Side-chain changes in a minibinder against a YCII-related domain

How do you grip a surface that offers so few large side chains? The site on this target, a YCII-related domain-containing protein from Alphaproteobacteria, combines a helix bearing methionines and glutamines with loops rich in glycine and alanine. Nonpolar patches lie beside acidic groups and exposed backbone, so a binder has to cover the former without leaving the latter stripped of water and unpaired.

Target sequence: MSKFIYVYHGGSKPESEAEQQRVMAAWGAWMEGLGAKLVDGGAPVGLSKTVSASGTADDGGANPISGYSMVDAANHAEAAKMAEGCPIIEDGGSVEVAEVLSM

Starting binder sequence: SDEEYERATIMMILSIEVFIENDKGMPDYLRERLKELLKRAKKAYASDDPEEMRRDRIKIWEEFRKTLREFFLARERRANN

Predicted starting complex, target first:
């Protein structure tokens, strides 16, 4: 087992109570399917700042993060397959899947 | 913004409610813990102090994530017996 970070990008803003409930139910069902492989359910995140040698920008660049989670998986391909069911994909977003390397 | 914090609190409440209704082996003591978290979340949402709402939301969300991890680990242990 290796640890992987899911970095969420994009997704929609639910505009109604019914849509909010649908979205939360979909995330809940997906997370339940991950079960014990979901090491950290993570959180949505707010607006980004980017700090570099040229200073601090008040954004996250072209594709700012919108949230994160952490999972255990046997390998990168399995971690990516597990992410295919994420509700954010149907909401126009994406899941970036990267291994957290053991140091 | 106040709108973002209010939306985050509503999303938290709905998330907790989804798992309170979970019928996939949630132990009673964890379900009761979720019910207590829901009461606290609704109280925080009803607060007229934005800083109190923000502080309570952060703490409640952390406790919710820990409760879910405890549930998933407990279910995994039973599946492996």
């Amino acid at each position: 087992m290796s640890k992987f970070i899911y970095v969420y990008h994009g997704g929609s803003k639910p505009e109604s109570e019914a849509e909010q409930q649908r979205v939360m139910a979909a995330w809940g069902a997906w997370m339940e399917g991950l079960g014990a492989k979901l090491v950290d359910g993570g959180a949505p995140v707010g607006l980004s700042k980017t700090v570099s040698a040229s200073g601090t920008a008040d954004d996250g660049g072209a594709n700012p993060i919108s949230g994160y989670s952490m999972v255990d998986a046997a390998n990168h391909a399995e971690a990516a397959k597990m992410a295919e069911g994420c509700p954010i994909i149907e909401d126009g977003g994406s899941v970036e899947v990267a291994e957290v390397l053991s140091m | 913004s106040d709108e973002e914090y209010e939306r985050a609190t509503i999303m938290m409440i709905l998330s907790i409610e989804v798992f309170i209704e979970n019928d996939k082996g949630m132990p009673d003591y964890l379900r009761e813990r979720l019910k207590e978290l829901l009461k606290r979340a609704k109280k925080a949402y009803a607060s007229d102090d934005p800083e109190e709402m923000r502080r309570d939301r952060i703490k409640i969300w952390e406790e919710f994530r820990k409760t879910l991890r405890e549930f998933f680990l407990a279910r995994e242990r039973r599946a492996n017996n």

All the structures and effects described here are predictions from a model, and none has been checked in the lab.

The 81-residue binder works mainly through its first and third helices. In helix 1, Met11, Leu14 and Val18 gather around target Met24. In helix 3, Trp61, Arg65 and Arg69 engage the target loop from Leu38 to Gly42. Binder Asn22, Lys24, Phe72 and Arg75 surround target Glu32. Each trial makes one change to the incumbent, meaning the best design so far, and is compared with it.

1. Binder Asn22, in the loop after helix 1, goes to Lys, and predicted binding is weaker. The asparagine forms a hydrogen bond with target Glu32. Lysine might seem a natural partner for that carboxylate, but the variant cannot be placed reliably on the target, so its contacts are unknown. A short amide may simply suit this loop better than a long, flexible cation. Asn22 stays.

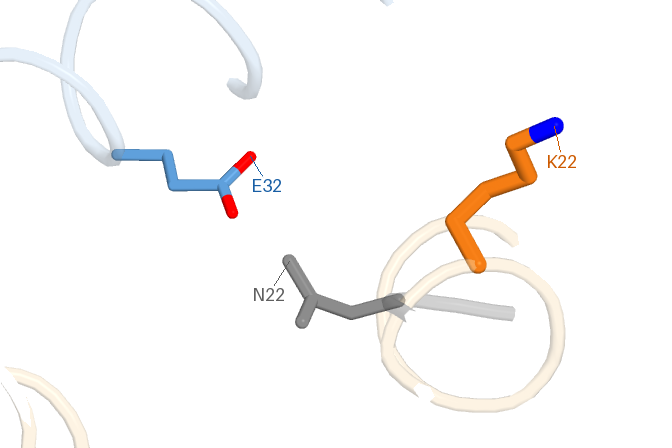
Asn22 to Lys near target Glu32, overlaid on the earlier design's pose, with the old side chain in gray, the new one in orange and the target residue in blue. Dashes in these pictures mark polar contacts in a single prediction; the text follows the consensus of the predictions, so the two can differ.

2. Changing binder Arg7 to Tyr, in helix 1, is predicted to boost binding greatly. The arginine has no consistent partner on the target, whereas the tyrosine rests against target Lys13. An aromatic ring can lie along the methylene groups of a lysine, and the change also removes a positive charge from the neighbourhood of another. Either effect could contribute. The Tyr7 design becomes the incumbent.

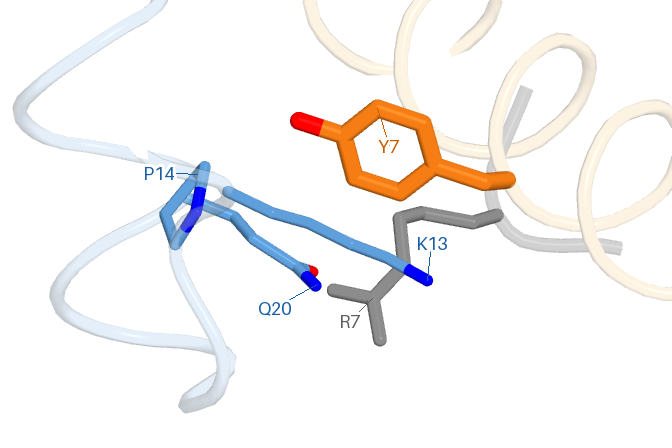
Arg7 to Tyr, with target Lys13, Pro14 and Gln20.

3. With binder Glu4 changed to Asn, near the start of helix 1, computed binding goes down sharply. The glutamate makes a hydrogen bond to the backbone of target Leu47, and the variant gives no dependable complex to compare. Asparagine is neutral and one carbon shorter, so it plausibly fails to reach or hold that backbone group. Glu4 is kept.

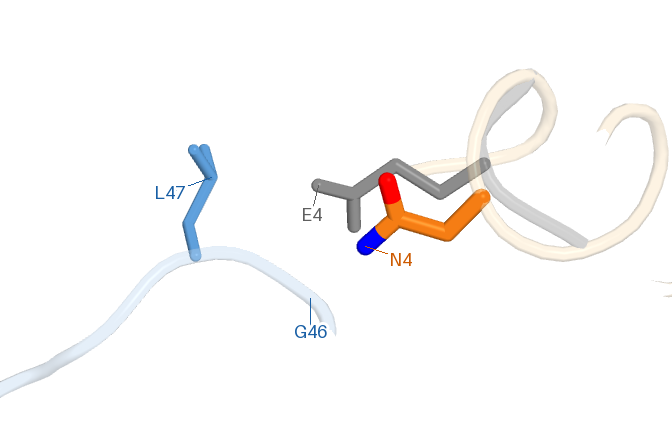
Glu4 to Asn, superimposed on the earlier design's pose, with target Gly46 and Leu47.

4. Lys24 to His, in the binder loop after helix 1, is far inferior by the score. The lysine lies against target Glu32, while the histidine finds no lasting contact. Binder Phe72 also loses its contact with target Ala36. Histidine is shorter and mostly uncharged at neutral pH, which probably makes it a poorer neighbour for the acid and may loosen this whole end of the interface. The incumbent stands.

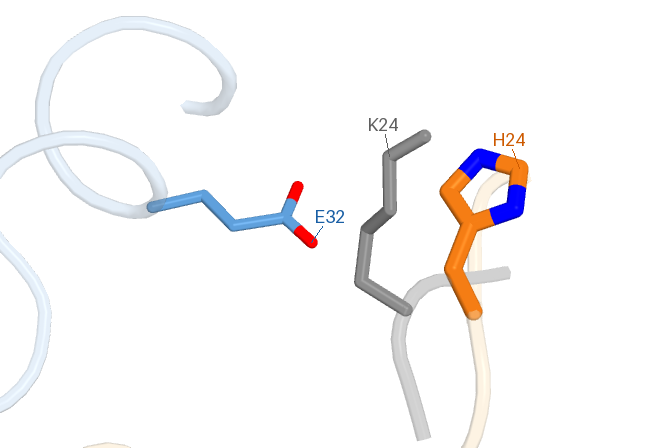
Lys24 to His, beside target Glu32.

5. Binder Phe71 to Asn, in helix 3, makes predicted binding much weaker. The contacts do not explain this, since the phenylalanine has no regular contact with the target and the variant's placement is uncertain. One possibility is that the ring supports the binder's own structure, helping to position neighbours such as Phe72 and Arg75. Phe71 remains.

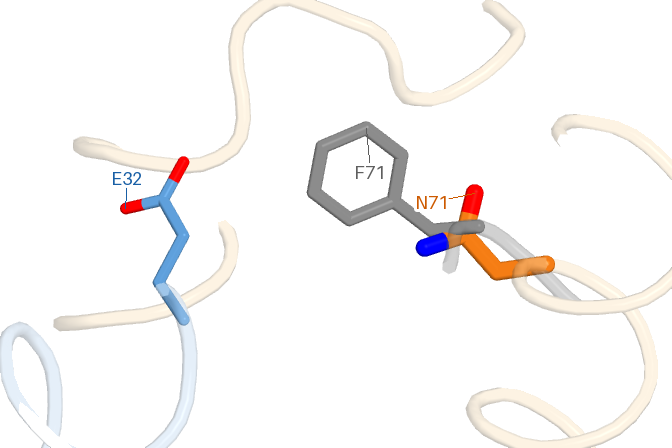
Phe71 to Asn, shown with target Glu32.

6. Changing binder Val18 to Ala, in helix 1, is predicted to diminish binding greatly. Valine touches target Met24 and Ala25, and alanine keeps neither contact. Nearby, binder Lys24 loses its contact with target Glu32, while binder Asp23 ends up close to that same acid. The likely cost is a loss of nonpolar contact, compounded by two negative charges approaching each other. Val18 is retained.

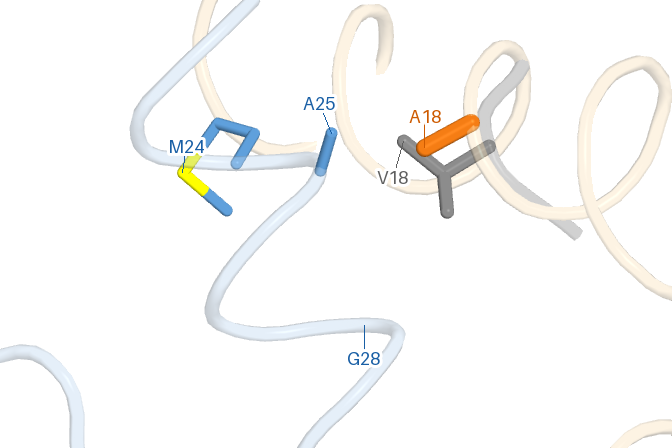
Val18 to Ala, with target Met24, Ala25 and Gly28.

7. When binder Arg65, in helix 3, goes to Lys, computed binding goes up. Both residues form a salt bridge with target Asp40 and a hydrogen bond to the backbone of target Gly42, but the side chain now lies against target Gly41 instead of Gly42. A salt bridge also appears between binder Glu3 and target Lys13. The compact ammonium group may fit this glycine-rich loop better than a broad guanidinium, although the distant charge pair could share the credit. Lys65 joins Tyr7 in the incumbent.

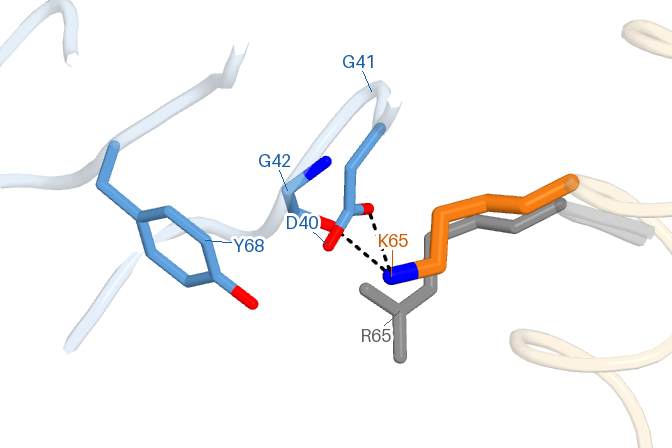
Arg65 to Lys, with target Asp40, Gly41, Gly42 and Tyr68.

8. Binder Phe71 goes to Val, and the result is far inferior by the score. In the incumbent this helix 3 ring only grazes target Glu32, and the variant has no trustworthy bound arrangement. Since nonpolar valine fares badly, as polar asparagine does, hydrophobic character alone seems insufficient. The size or shape of the ring probably matters, perhaps within the binder itself. The change is dropped.

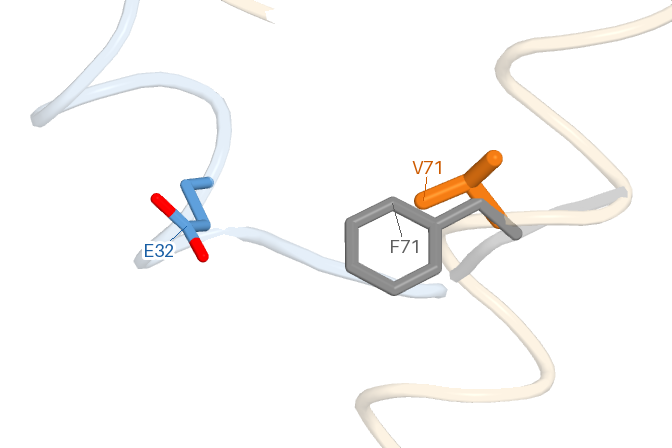
Phe71 to Val, overlaid on the earlier design's pose, with target Glu32.

9. Met11 to Leu, in binder helix 1, leaves predicted binding about the same. Methionine contacts target Gln20 and Met24. Leucine keeps only Met24, while binder Glu4 picks up a contact with target Gly46. The two side chains are similar in bulk and both nonpolar, so either appears adequate for covering the target methionine. With no clear gain, the incumbent keeps Met11.

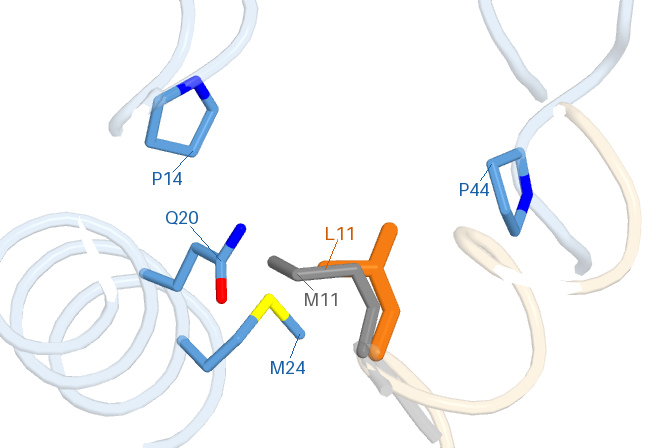
Met11 to Leu, with target Pro14, Gln20, Met24 and Pro44.

10. Binder Ser15 goes to Leu in helix 1, and predicted binding is stronger. Serine only brushes target Met24, whereas leucine sits against both Met24 and Met31. Binder Phe19 now reaches target Met31 too, and binder Trp61 settles against target Gly42, although the salt bridge from binder Glu3 to target Lys13 disappears. Leucine seems to fill a nonpolar space that a small hydroxyl side chain leaves open. Leu15 is carried forward with Tyr7 and Lys65.

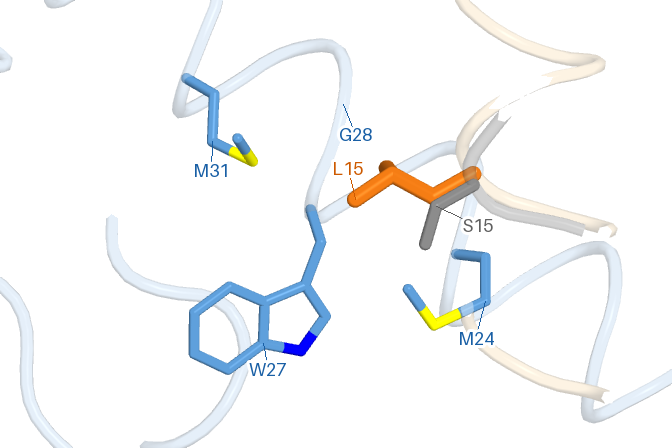
Ser15 to Leu, with target Met24, Trp27, Gly28 and Met31.

11. On changing binder Leu15 to Lys, computed binding goes down steeply. The leucine spans target Met24 and Met31, and the lysine variant yields no reliable picture of the complex. Lysine has ample length, but it would presumably bring a charge between two methionines, where nothing repays the cost of shedding its water. Leu15 stays.

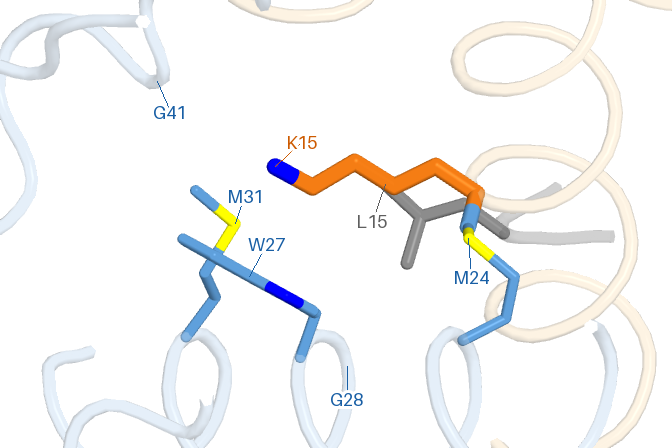
Leu15 to Lys, with target Met24, Trp27, Gly28, Met31 and Gly41.

12. Val18 to Phe, in binder helix 1, is roughly level by the score. In this incumbent the valine touches only target Ala25, while the ring extends across Ala25, Gly28 and Ala29. However, binder Phe19 trades target Met31 for Glu32, and binder Asn22 loses its hydrogen bond to that glutamate. The small target residues leave room for a ring, but the added coverage appears to be offset by these neighbouring losses. The incumbent is unchanged.

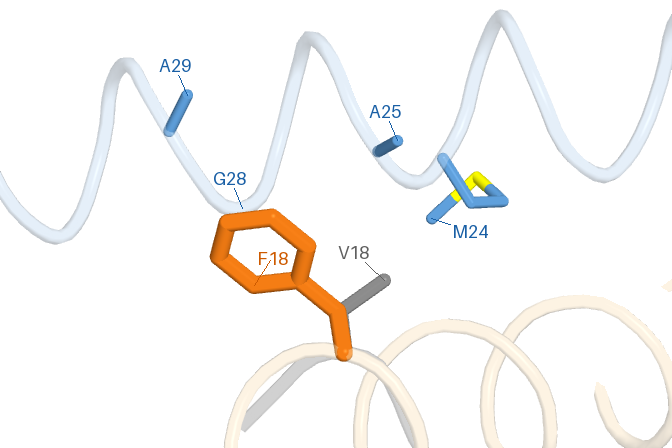
Val18 to Phe, with target Met24, Ala25, Gly28 and Ala29.

13. Binder Arg75 to Pro, late in helix 3, is predicted to diminish binding severely. The arginine holds target Glu32 through both a salt bridge to its side chain and a hydrogen bond to its backbone. Where the variant would sit is unclear. Proline can supply neither interaction and also tends to break helices, so this trial cannot separate lost contacts from a distorted binder. Arg75 is kept.

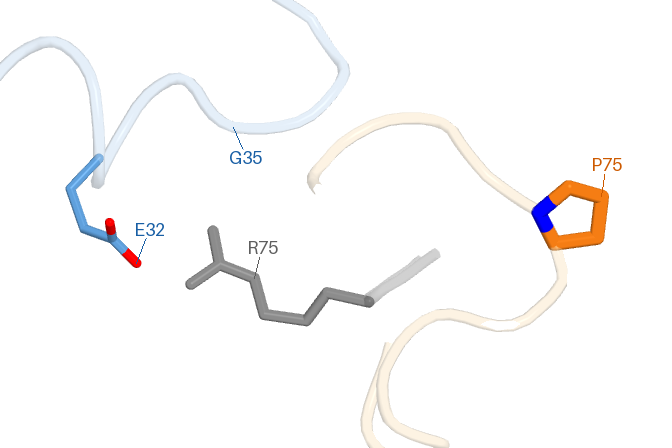
Arg75 to Pro, superimposed on the earlier design's pose, with target Glu32 and Gly35.

14. With binder Leu14 changed to Lys, in helix 1, computed binding hardly moves. Leucine contacts target Gln20, Gln21 and Met24. Lysine gives up Gln21, keeps the others and adds a salt bridge to target Glu17. Its hydrocarbon stem apparently stands in for leucine while its tip finds an acidic partner, which may explain why a charge is tolerated here and not at binder position 15. Leu14 remains.

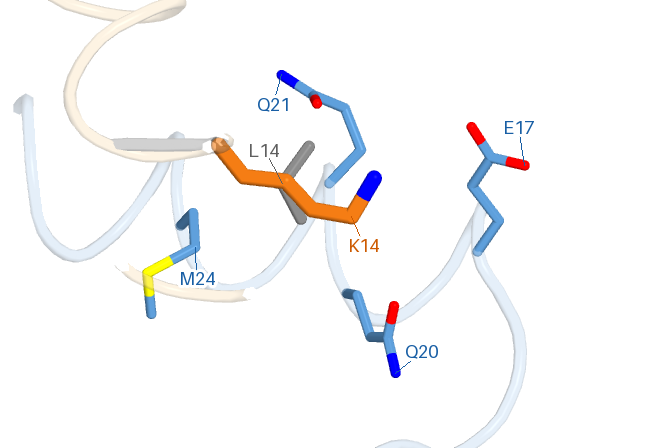
Leu14 to Lys, with target Glu17, Gln20, Gln21 and Met24.

15. Binder Trp61, in helix 3, goes to Leu, and predicted binding is far weaker. The tryptophan lies against target Gly42 and donates a hydrogen bond to its backbone. No convincing placement emerges for the variant. A flat indole is well suited to the exposed main chain of a glycine, and leucine has neither that face nor a side-chain donor, which probably accounts for the loss. Trp61 is retained.

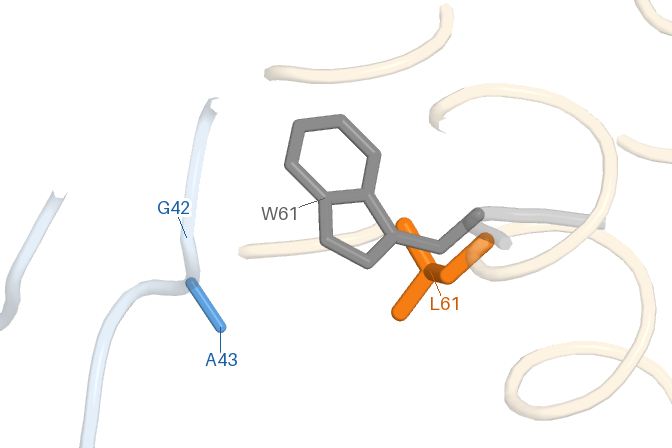
Trp61 to Leu, overlaid on the earlier design's pose, with target Gly42 and Ala43.

16. Changing binder Val18 to Tyr leaves predicted binding essentially unchanged. Where valine meets only target Ala25, tyrosine covers Ala25, Gly28 and Ala29 and forms a hydrogen bond with target Glu32. Meanwhile binder Asn22 loses its own bond to Glu32, and binder Phe19 loses contact with target Met31. As with phenylalanine, the ring seems to exchange existing interactions for others of similar worth. Val18 stays.

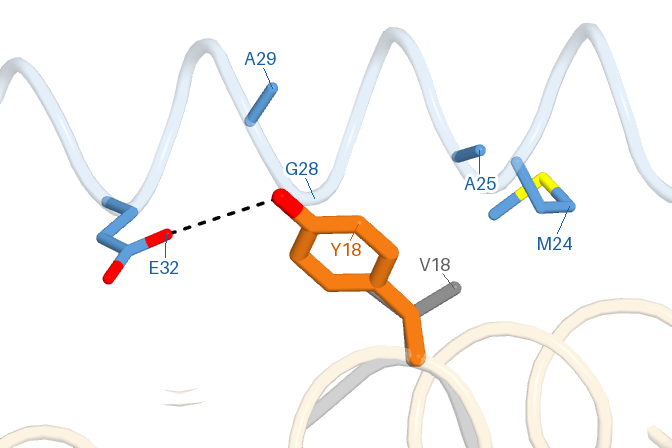
Val18 to Tyr, with target Met24, Ala25, Gly28, Ala29 and Glu32.

The best design of the series carries Arg7 to Tyr, Ser15 to Leu and Arg65 to Lys. Its predicted binding is much stronger than that of the starting design, and its interface is modelled with confidence.

Final binder sequence: SDEEYEYATIMMILLIEVFIENDKGMPDYLRERLKELLKRAKKAYASDDPEEMRRDRIKIWEEFKKTLREFFLARERRANN

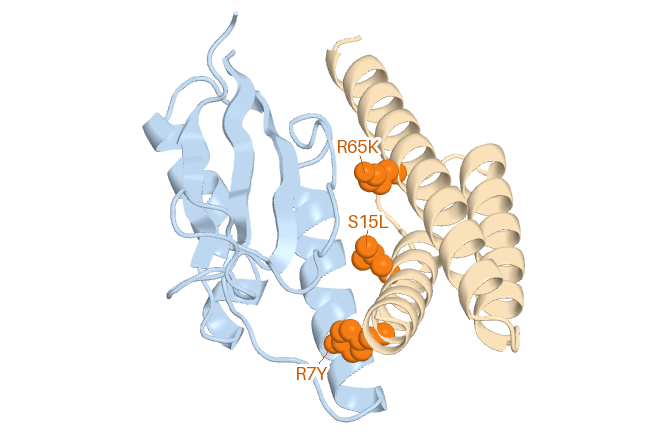
The whole final complex, with the target in pale blue, the binder in pale orange and the side chains that differ from the start as orange spheres.

Along the target helix, the predictions favor nonpolar cover for Met24, Ala25, Gly28 and Met31, supplied by binder positions 11, 14, 15, 18 and 19. Position 15 does best with leucine among the residues tried, and position 11 accepts methionine or leucine. Position 18 appears to need at least the bulk of valine, with no net gain from a ring. Position 14 takes leucine or a lysine that can reach target Glu17. Near the binder's N-terminus, they favor Tyr7 against target Lys13 and Pro14, and Glu4 at the backbone of target Leu47.

At the glycine-rich target loop, the favored side chains are those that bond to backbone: tryptophan at binder position 61, and lysine at 65, which also pairs with target Asp40. Binder Arg69 makes similar backbone bonds, though no trial varies it. Around target Glu32, the predictions favor keeping binder Asn22, Lys24 and Arg75, along with Phe71 despite its scant direct contact. They argue against a lysine facing the two methionines, a proline at binder position 75, and the smaller side chains tried at positions 4, 18, 61 and 71.